Scientist: Which surface does the binder cover? The target is a bacterial four-helix bundle protein, or possibly one domain of it.

Target sequence: MGKQYTDLDVWKNSRSLANKIYEITKGFPKEEIFGLTSQMRRAGVSIPSNIAEGCGRQYSKDAIQFFFVARGSLYELETQLYIASDQGYISIDEITKCLEEVTKCKQLINGFIIYYKSLKARTTNND

Starting minibinder, 64 residues: QPMSRSDKFEFASVMERAYYLVQQYKESGGKEVDPEEIRKILEKIKEKAEKYGLDAEKLIKELF

Folding the sequences together gives this model.
């Protein structure tokens, strides 16, 4: 069986990040269930979801738009992590570890985007 | 120079790792990444780019 999108480091790492967000938000106050808890979980799931959806697209020009959304969700989640820390919902150690994972995912997705831009530039390429 | 979906993901995997390694090298001042690992991944990019008709020099330039 050839390489699948589930073998990509960006997908695996963003899946792991989403799981970590679910773990740390379990400790948030119940008042946040429909607030920051819900928003952070949605942003976290959005990252691997948009990577997978882009990988399912036939054309690189369509695929790359989903990768842009995934990168945007990484910045959204990063902001939410800072806000959660400001509220005292997560410790310094927790936000430090989460931000390291966010940074790794940003770096992986940027390499991915560079590649898909090159594929898009090949106007005869059948993705 | 057709590229199967598996070939496309293999190349994508090389590119994501390459960017990650280069950024780690730059951020650590060269201390946390083996330069040989960077050399190997850049050669892999050149090989795949030539095989599939992509501009290797441009891809590599974008990593830095």
């Amino acid at each position: 069986m050839g390489k699948q999108y589930t073998d990509l480091d960006v997908w695996k790492n963003s899946r792991s990040l989403a799981n970590k967000i679910y773990e740390i938000t379990k400790g948030f106050p119940k008042e946040e269930i429909f607030g920051l808890t819900s928003q952070m979980r949605r942003a976290g799931v959005s990252i691997p979801s948009n990577i997978a959806e882009g990988c399912g697209r036939q054309y690189s020009k369509d695929a790359i738009q989903f990768f842009f959304v995934a990168r945007g969700s990484l910045y959204e989640l990063e902001t939410q992590l800072y806000i959660a820390s400001d509220q005292g919902y997560i410790s310094i150690d927790e936000i430090t570890k989460c931000l390291e994972e966010v940074t790794k995912c940003k770096q992986l997705i940027n390499g991915f985007i560079i590649y898909y831009k090159s594929l898009k530039a090949r106007t005869t390429n059948n993705d | 120079q057709p590229m199967s979906r598996s070939d496309k993901f293999e190349f994508a995997s090389v590119m994501e790792r390459a960017y990650y390694l280069v950024q780690q090298y730059k951020e650590s001042g060269g201390k946390e990444v083996d330069p040989e690992e960077i050399r190997k991944i850049l050669e892999k990019i050149k090989e795949k780019a030539e095989k599939y008709g992509l501009d290797a020099e441009k891809l590599i330039k974008e990593l830095f």

Colleague: It covers one face of the target's C-terminal helix, from K104 to R122, together with the N-terminal stretch and the area around C55. The binder lays its first helix along this surface, with further contacts from the end of its second helix, the following loop and its third helix. All structures and outcomes here come from computation, not from experiment. Each mutant is built on the best design so far, the incumbent, and compared with it.

Scientist: What happens with F9D+G53Y?

Colleague: It ranks far lower. In the starting design, binder F9 sits on the first helix against target K3, Q4, Y5, L8 and C55, while loop residue G53 only grazes target R122. The mutant has no reliably predicted placement, so there are no new contacts to read. Putting a charge in that partly nonpolar niche is plausibly costly, but so is replacing a flexible loop glycine with tyrosine.

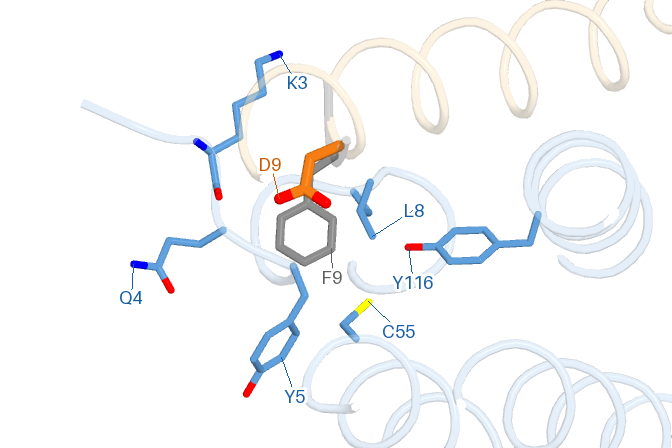
F9D beside target K3, Q4, Y5, L8 and C55, with the old side chain in gray, the new one in orange and target residues in blue. Dashes in these pictures mark polar contacts in a single prediction; the discussion ignores those that don't recur across predictions.

Scientist: And K8I+E16G, both on the first helix?

Colleague: Predicted affinity is higher, and this becomes the incumbent. Binder K8 lies against target Y115 and L119, with a backbone hydrogen bond to Y115; isoleucine instead meets target Y116 and T124. Binder E16 hydrogen-bonds to the backbone of target D9 and V10, but brings its negative charge close to that of D9. Glycine only brushes target Q107, L108, G111 and F112. Relief of that repulsion, a more nonpolar side chain at 8, or both may outweigh the lost hydrogen bonds, which also include those from binder R5 to target C55 and from binder Q24 and E27 to target Q107.

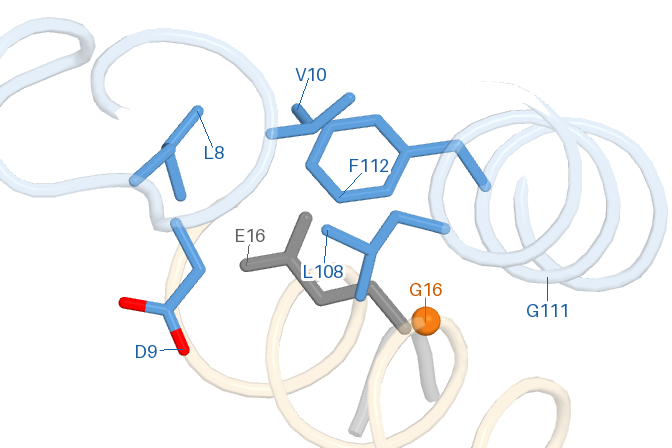
E16G with target L8, D9, V10, L108, G111 and F112.

Scientist: What does Q23R do?

Colleague: The ranking is essentially unchanged. Farther along the binder's first helix, glutamine and arginine both rest against target Q107, and the added charge finds no new partner. The incumbent stays.

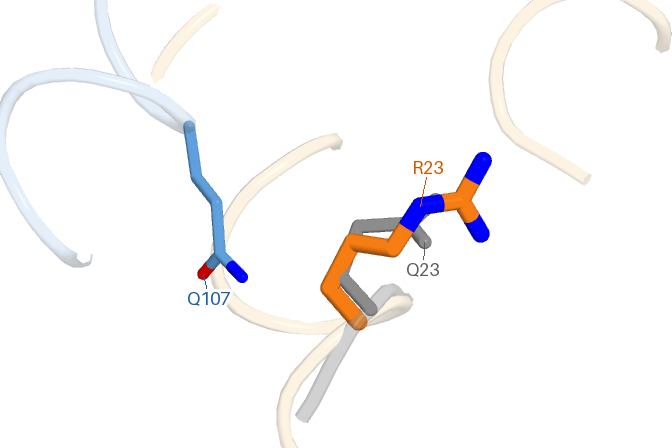
Q23R next to target Q107.

Scientist: How about I8A+L54D?

Colleague: That mutant ranks lower. Alanine at binder position 8 gives up target Y116 and T124 and hardly reaches Y115. In the binder's loop, aspartate trades the leucine's contact with target L119 for a salt bridge to R122. Binder M3, A12 and M15 gain contacts too, yet the likely reading is that these gains cannot repay the loss of nonpolar bulk at 8, 54 or both.

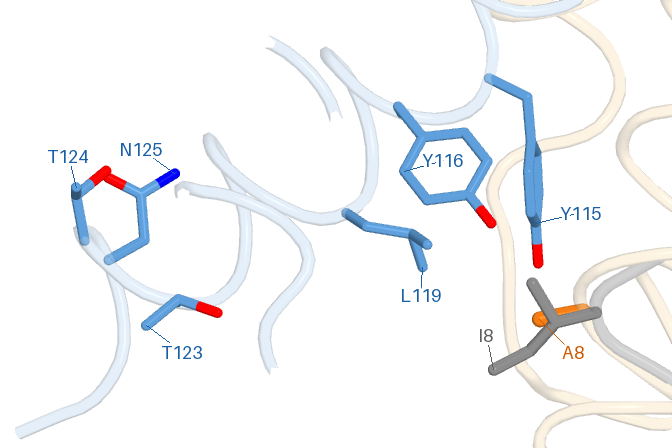
I8A near target Y115, Y116, L119 and T124.

Scientist: What about S6M?

Colleague: Predicted affinity is lower. Binder S6, early in the first helix, touches target G2 and K3 and hydrogen-bonds to the K3 backbone. Methionine keeps the touch but loses the bond. Although binder I8 gains target L119, this spot seems to suit a small polar side chain that can satisfy an exposed backbone.

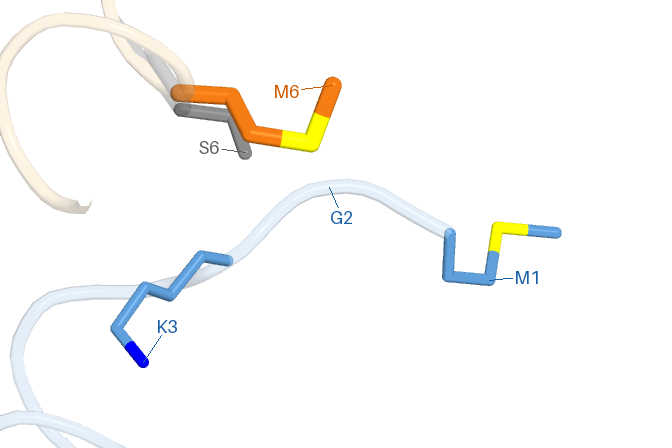
S6M beside target M1, G2 and K3.

Scientist: And I8M+F11Y?

Colleague: It ranks below the incumbent. Methionine at binder position 8 keeps target Y116 but loses T124, while tyrosine at 11 leans on target Y115 just as phenylalanine does. Binder R5 regains its hydrogen bond to the target C55 backbone. Either the more flexible methionine or the added hydroxyl could be responsible; the pair doesn't separate them.

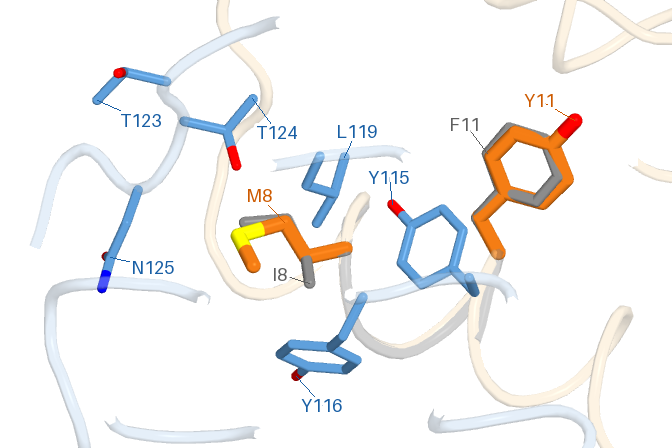
I8M+F11Y with target Y115, Y116, L119 and T124.

Scientist: What comes of D34S?

Colleague: Predicted affinity stays about level. This binder loop position has no persistent contact with the target as either aspartate or serine, which fits the lack of effect.

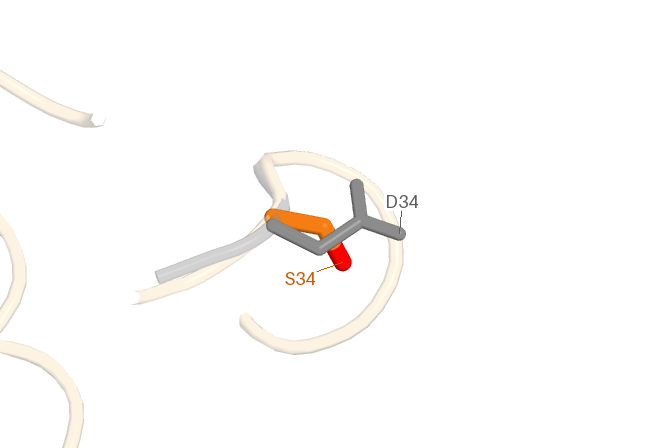
D34S, with no target residue near enough to be drawn.

Scientist: And M15R?

Colleague: The mutant ranks far lower. Binder M15, in the middle of the first helix, lies against target I114 and Y115. With arginine, the complex cannot be modelled with confidence. I infer that this hydrophobic patch accommodates methionine but has nothing to compensate a buried charge.

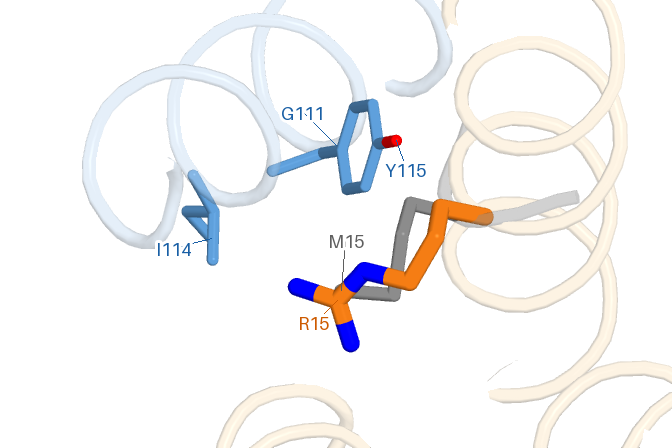
M15R with target G111, I114 and Y115.

Scientist: How does F9L fare?

Colleague: It ranks higher and takes over as incumbent. Leucine at binder position 9 keeps target K3, Q4, L8 and C55 and loses Y5. The contacts alone don't explain the gain. Perhaps a smaller side chain that is still hydrophobic fits the niche more comfortably than a rigid ring.

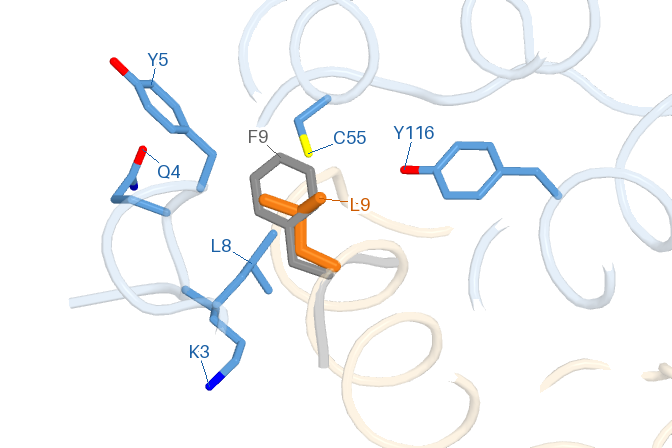
F9L among target K3, Q4, Y5, L8 and C55.

Scientist: What about Y20L+Q23R?

Colleague: There is no real change in predicted affinity. On the binder's first helix, leucine keeps the tyrosine's contacts with target K104 and Q107 and adds L108, while arginine stays on Q107. Binder M15 also picks up target G111. More contacts don't necessarily improve a design, and neither edit is kept.

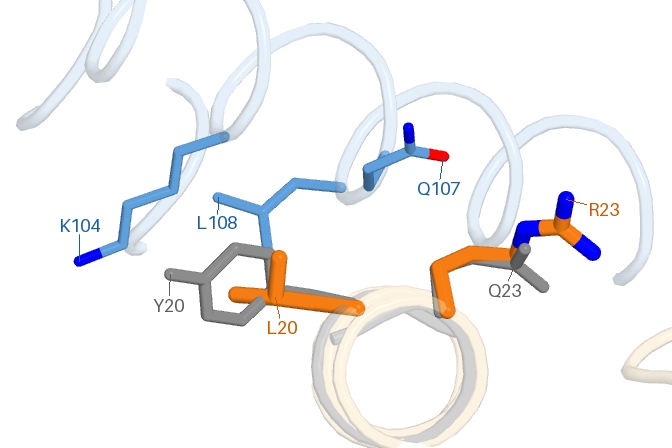
Y20L+Q23R with target K104, Q107 and L108.

Scientist: And D7E?

Colleague: It ranks about the same. Binder position 7, on the first helix, just skims target Y115 with either side chain. The charge is conserved, and the extra length reaches nothing new.

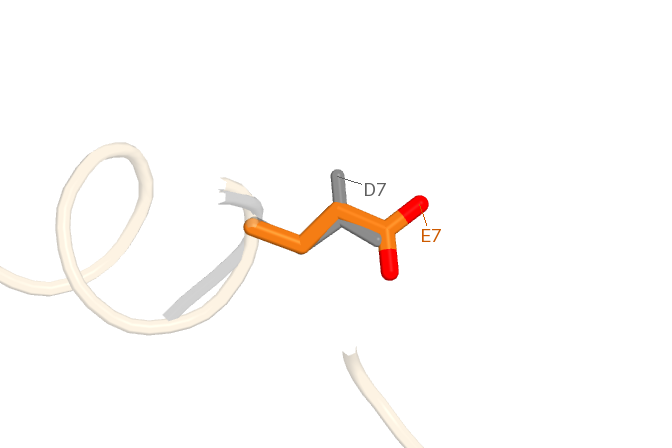
D7E, shown without target residues because none is close enough to draw.

Scientist: What does Y20L do alone?

Colleague: Predicted affinity holds steady. Again the leucine adds target L108 to K104 and Q107, and binder M15 reaches target G111. The ring and hydroxyl of binder Y20 appear dispensable, though leucine offers no advantage.

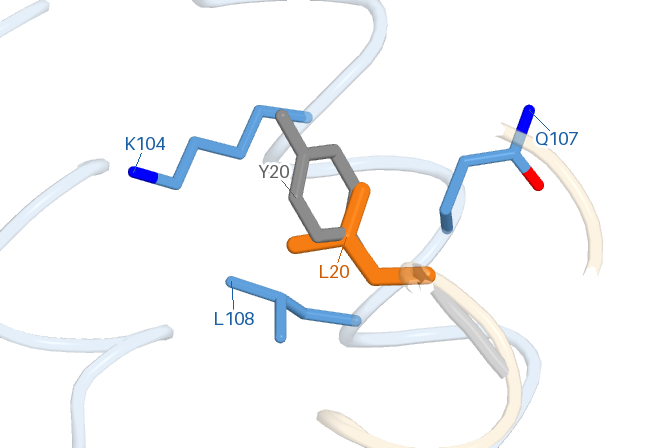
Y20L against target K104, Q107 and L108.

Scientist: And P2K+Y20L?

Colleague: This mutant is roughly tied with the incumbent. Binder position 2, in the N-terminal tail, stays free of lasting target contact as proline or lysine, and L20 meets target K104, Q107 and L108 as before.

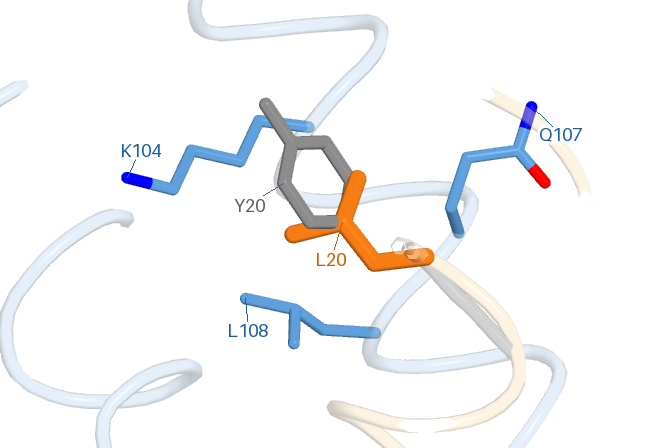
Y20L, from P2K+Y20L, with target K104, Q107 and L108.

Scientist: How about Q1M+P2K?

Colleague: The ranking hardly moves. Binder Q1 has only a glancing contact with target R122, methionine has no consistent one, and position 2 remains uninvolved. The tip of the binder seems to contribute little, so the incumbent stands.

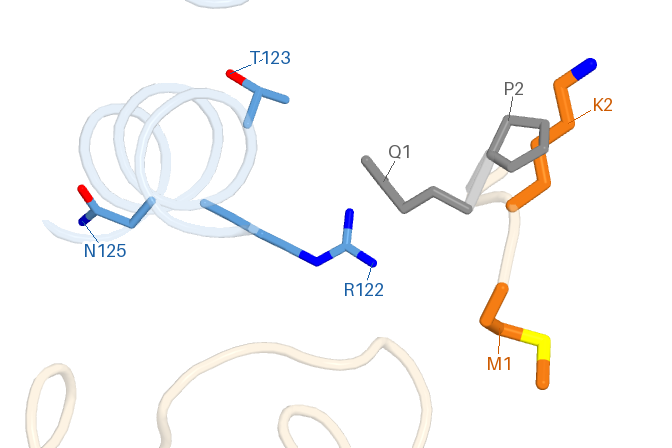
Q1M+P2K near target R122, T123 and N125.

Scientist: What happens with M3E+D7E+Q23R?

Colleague: Predicted affinity is higher, and all three edits pass into the new incumbent. In the binder's tail, M3 only brushes target Y115 and L119, whereas glutamate forms a salt bridge with target R122. Binder E7 still skims Y115, and R23 still rests on target Q107. Binder I8 and L54 also gain target Y115, and binder M15 gains target G111. Since D7E and Q23R are each neutral alone, the salt bridge is a reasonable explanation, but M3E is never tried by itself and the edits may act together.

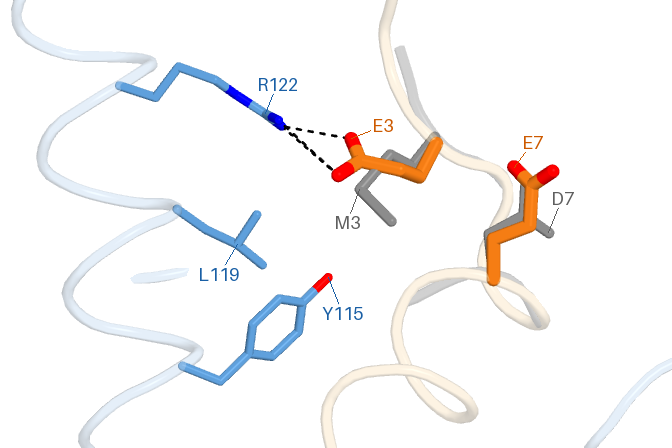
M3E+D7E with target Y115, L119 and R122.

Scientist: And Y19I?

Colleague: It ranks far lower. Binder Y19, on the first helix, spreads across target Q107, N110, G111 and I114. Isoleucine retains Q107 and I114 but loses N110 and G111. Glycine leaves an open patch on a helix surface, which a broad, flat ring can probably cover and a short, branched side chain cannot. Being hydrophobic is apparently not enough here.

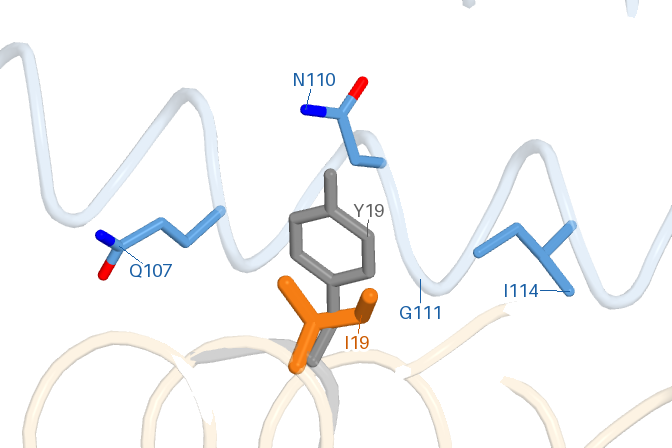
Y19I with target Q107, N110, G111 and I114.

Scientist: What about E7V+Y52R+L63I?

Colleague: Predicted affinity is lower, so the incumbent remains. Binder position 7 still only grazes target Y115, and 63, on the third helix, only grazes target I114. Position 52, on the second helix, keeps its backbone hydrogen bond to target R122. However, binder L59 loses target I114 and S118. The third helix may have shifted, or the new arginine may sit poorly near the like-charged R122, but no single edit can be blamed.

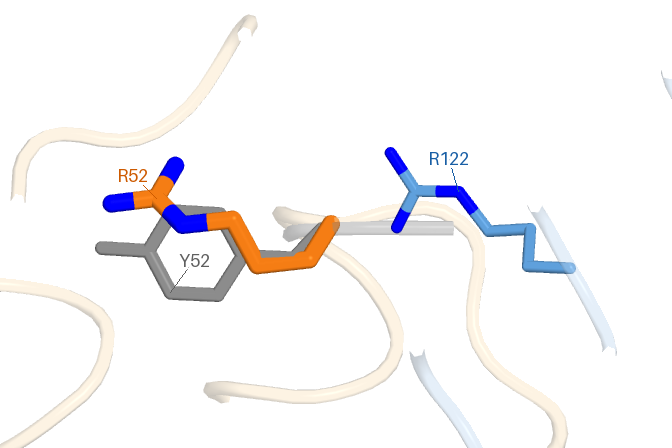
Y52R next to target R122.

Scientist: Which design is best overall?

Colleague: The one carrying M3E+D7E+K8I+F9L+E16G+Q23R. It ranks far higher than the starting design, and its interface is predicted with confidence.

Final sequence: QPESRSEILEFASVMGRAYYLVRQYKESGGKEVDPEEIRKILEKIKEKAEKYGLDAEKLIKELF

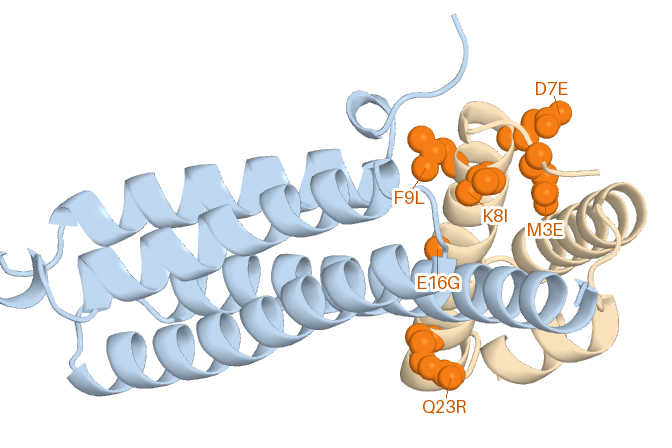
The whole final complex, with the target in pale blue, the binder in pale orange and side chains that differ from the start as orange spheres.

Scientist: So what does this target want from a binder?

Colleague: The predictions favor a nonpolar helical face along the target's C-terminal helix. The clearest cases are binder Y19, whose ring covers target N110 and G111, and binder M15, against target G111, I114 and Y115. Binder I8, F11, A12, L54 and L59 extend that cover over target F112 to L119, although none is tested alone. At the target's N-terminal stretch, they favor leucine over phenylalanine at binder position 9, and a serine at 6 that hydrogen-bonds to the backbone.

Charge seems best placed at the rim. The favored design has binder E3 paired with target R122, and glycine at 16 in place of an acid near target D9, though both arrive with other edits. Binder positions 1, 2, 20, 23 and 34 tolerate the substitutions tried, as does 7 for an exchange of acids. The predictions argue against arginine at 15, isoleucine at 19 and methionine at 6, and, less directly, against shrinking position 8 or putting an acid at 9 or 54.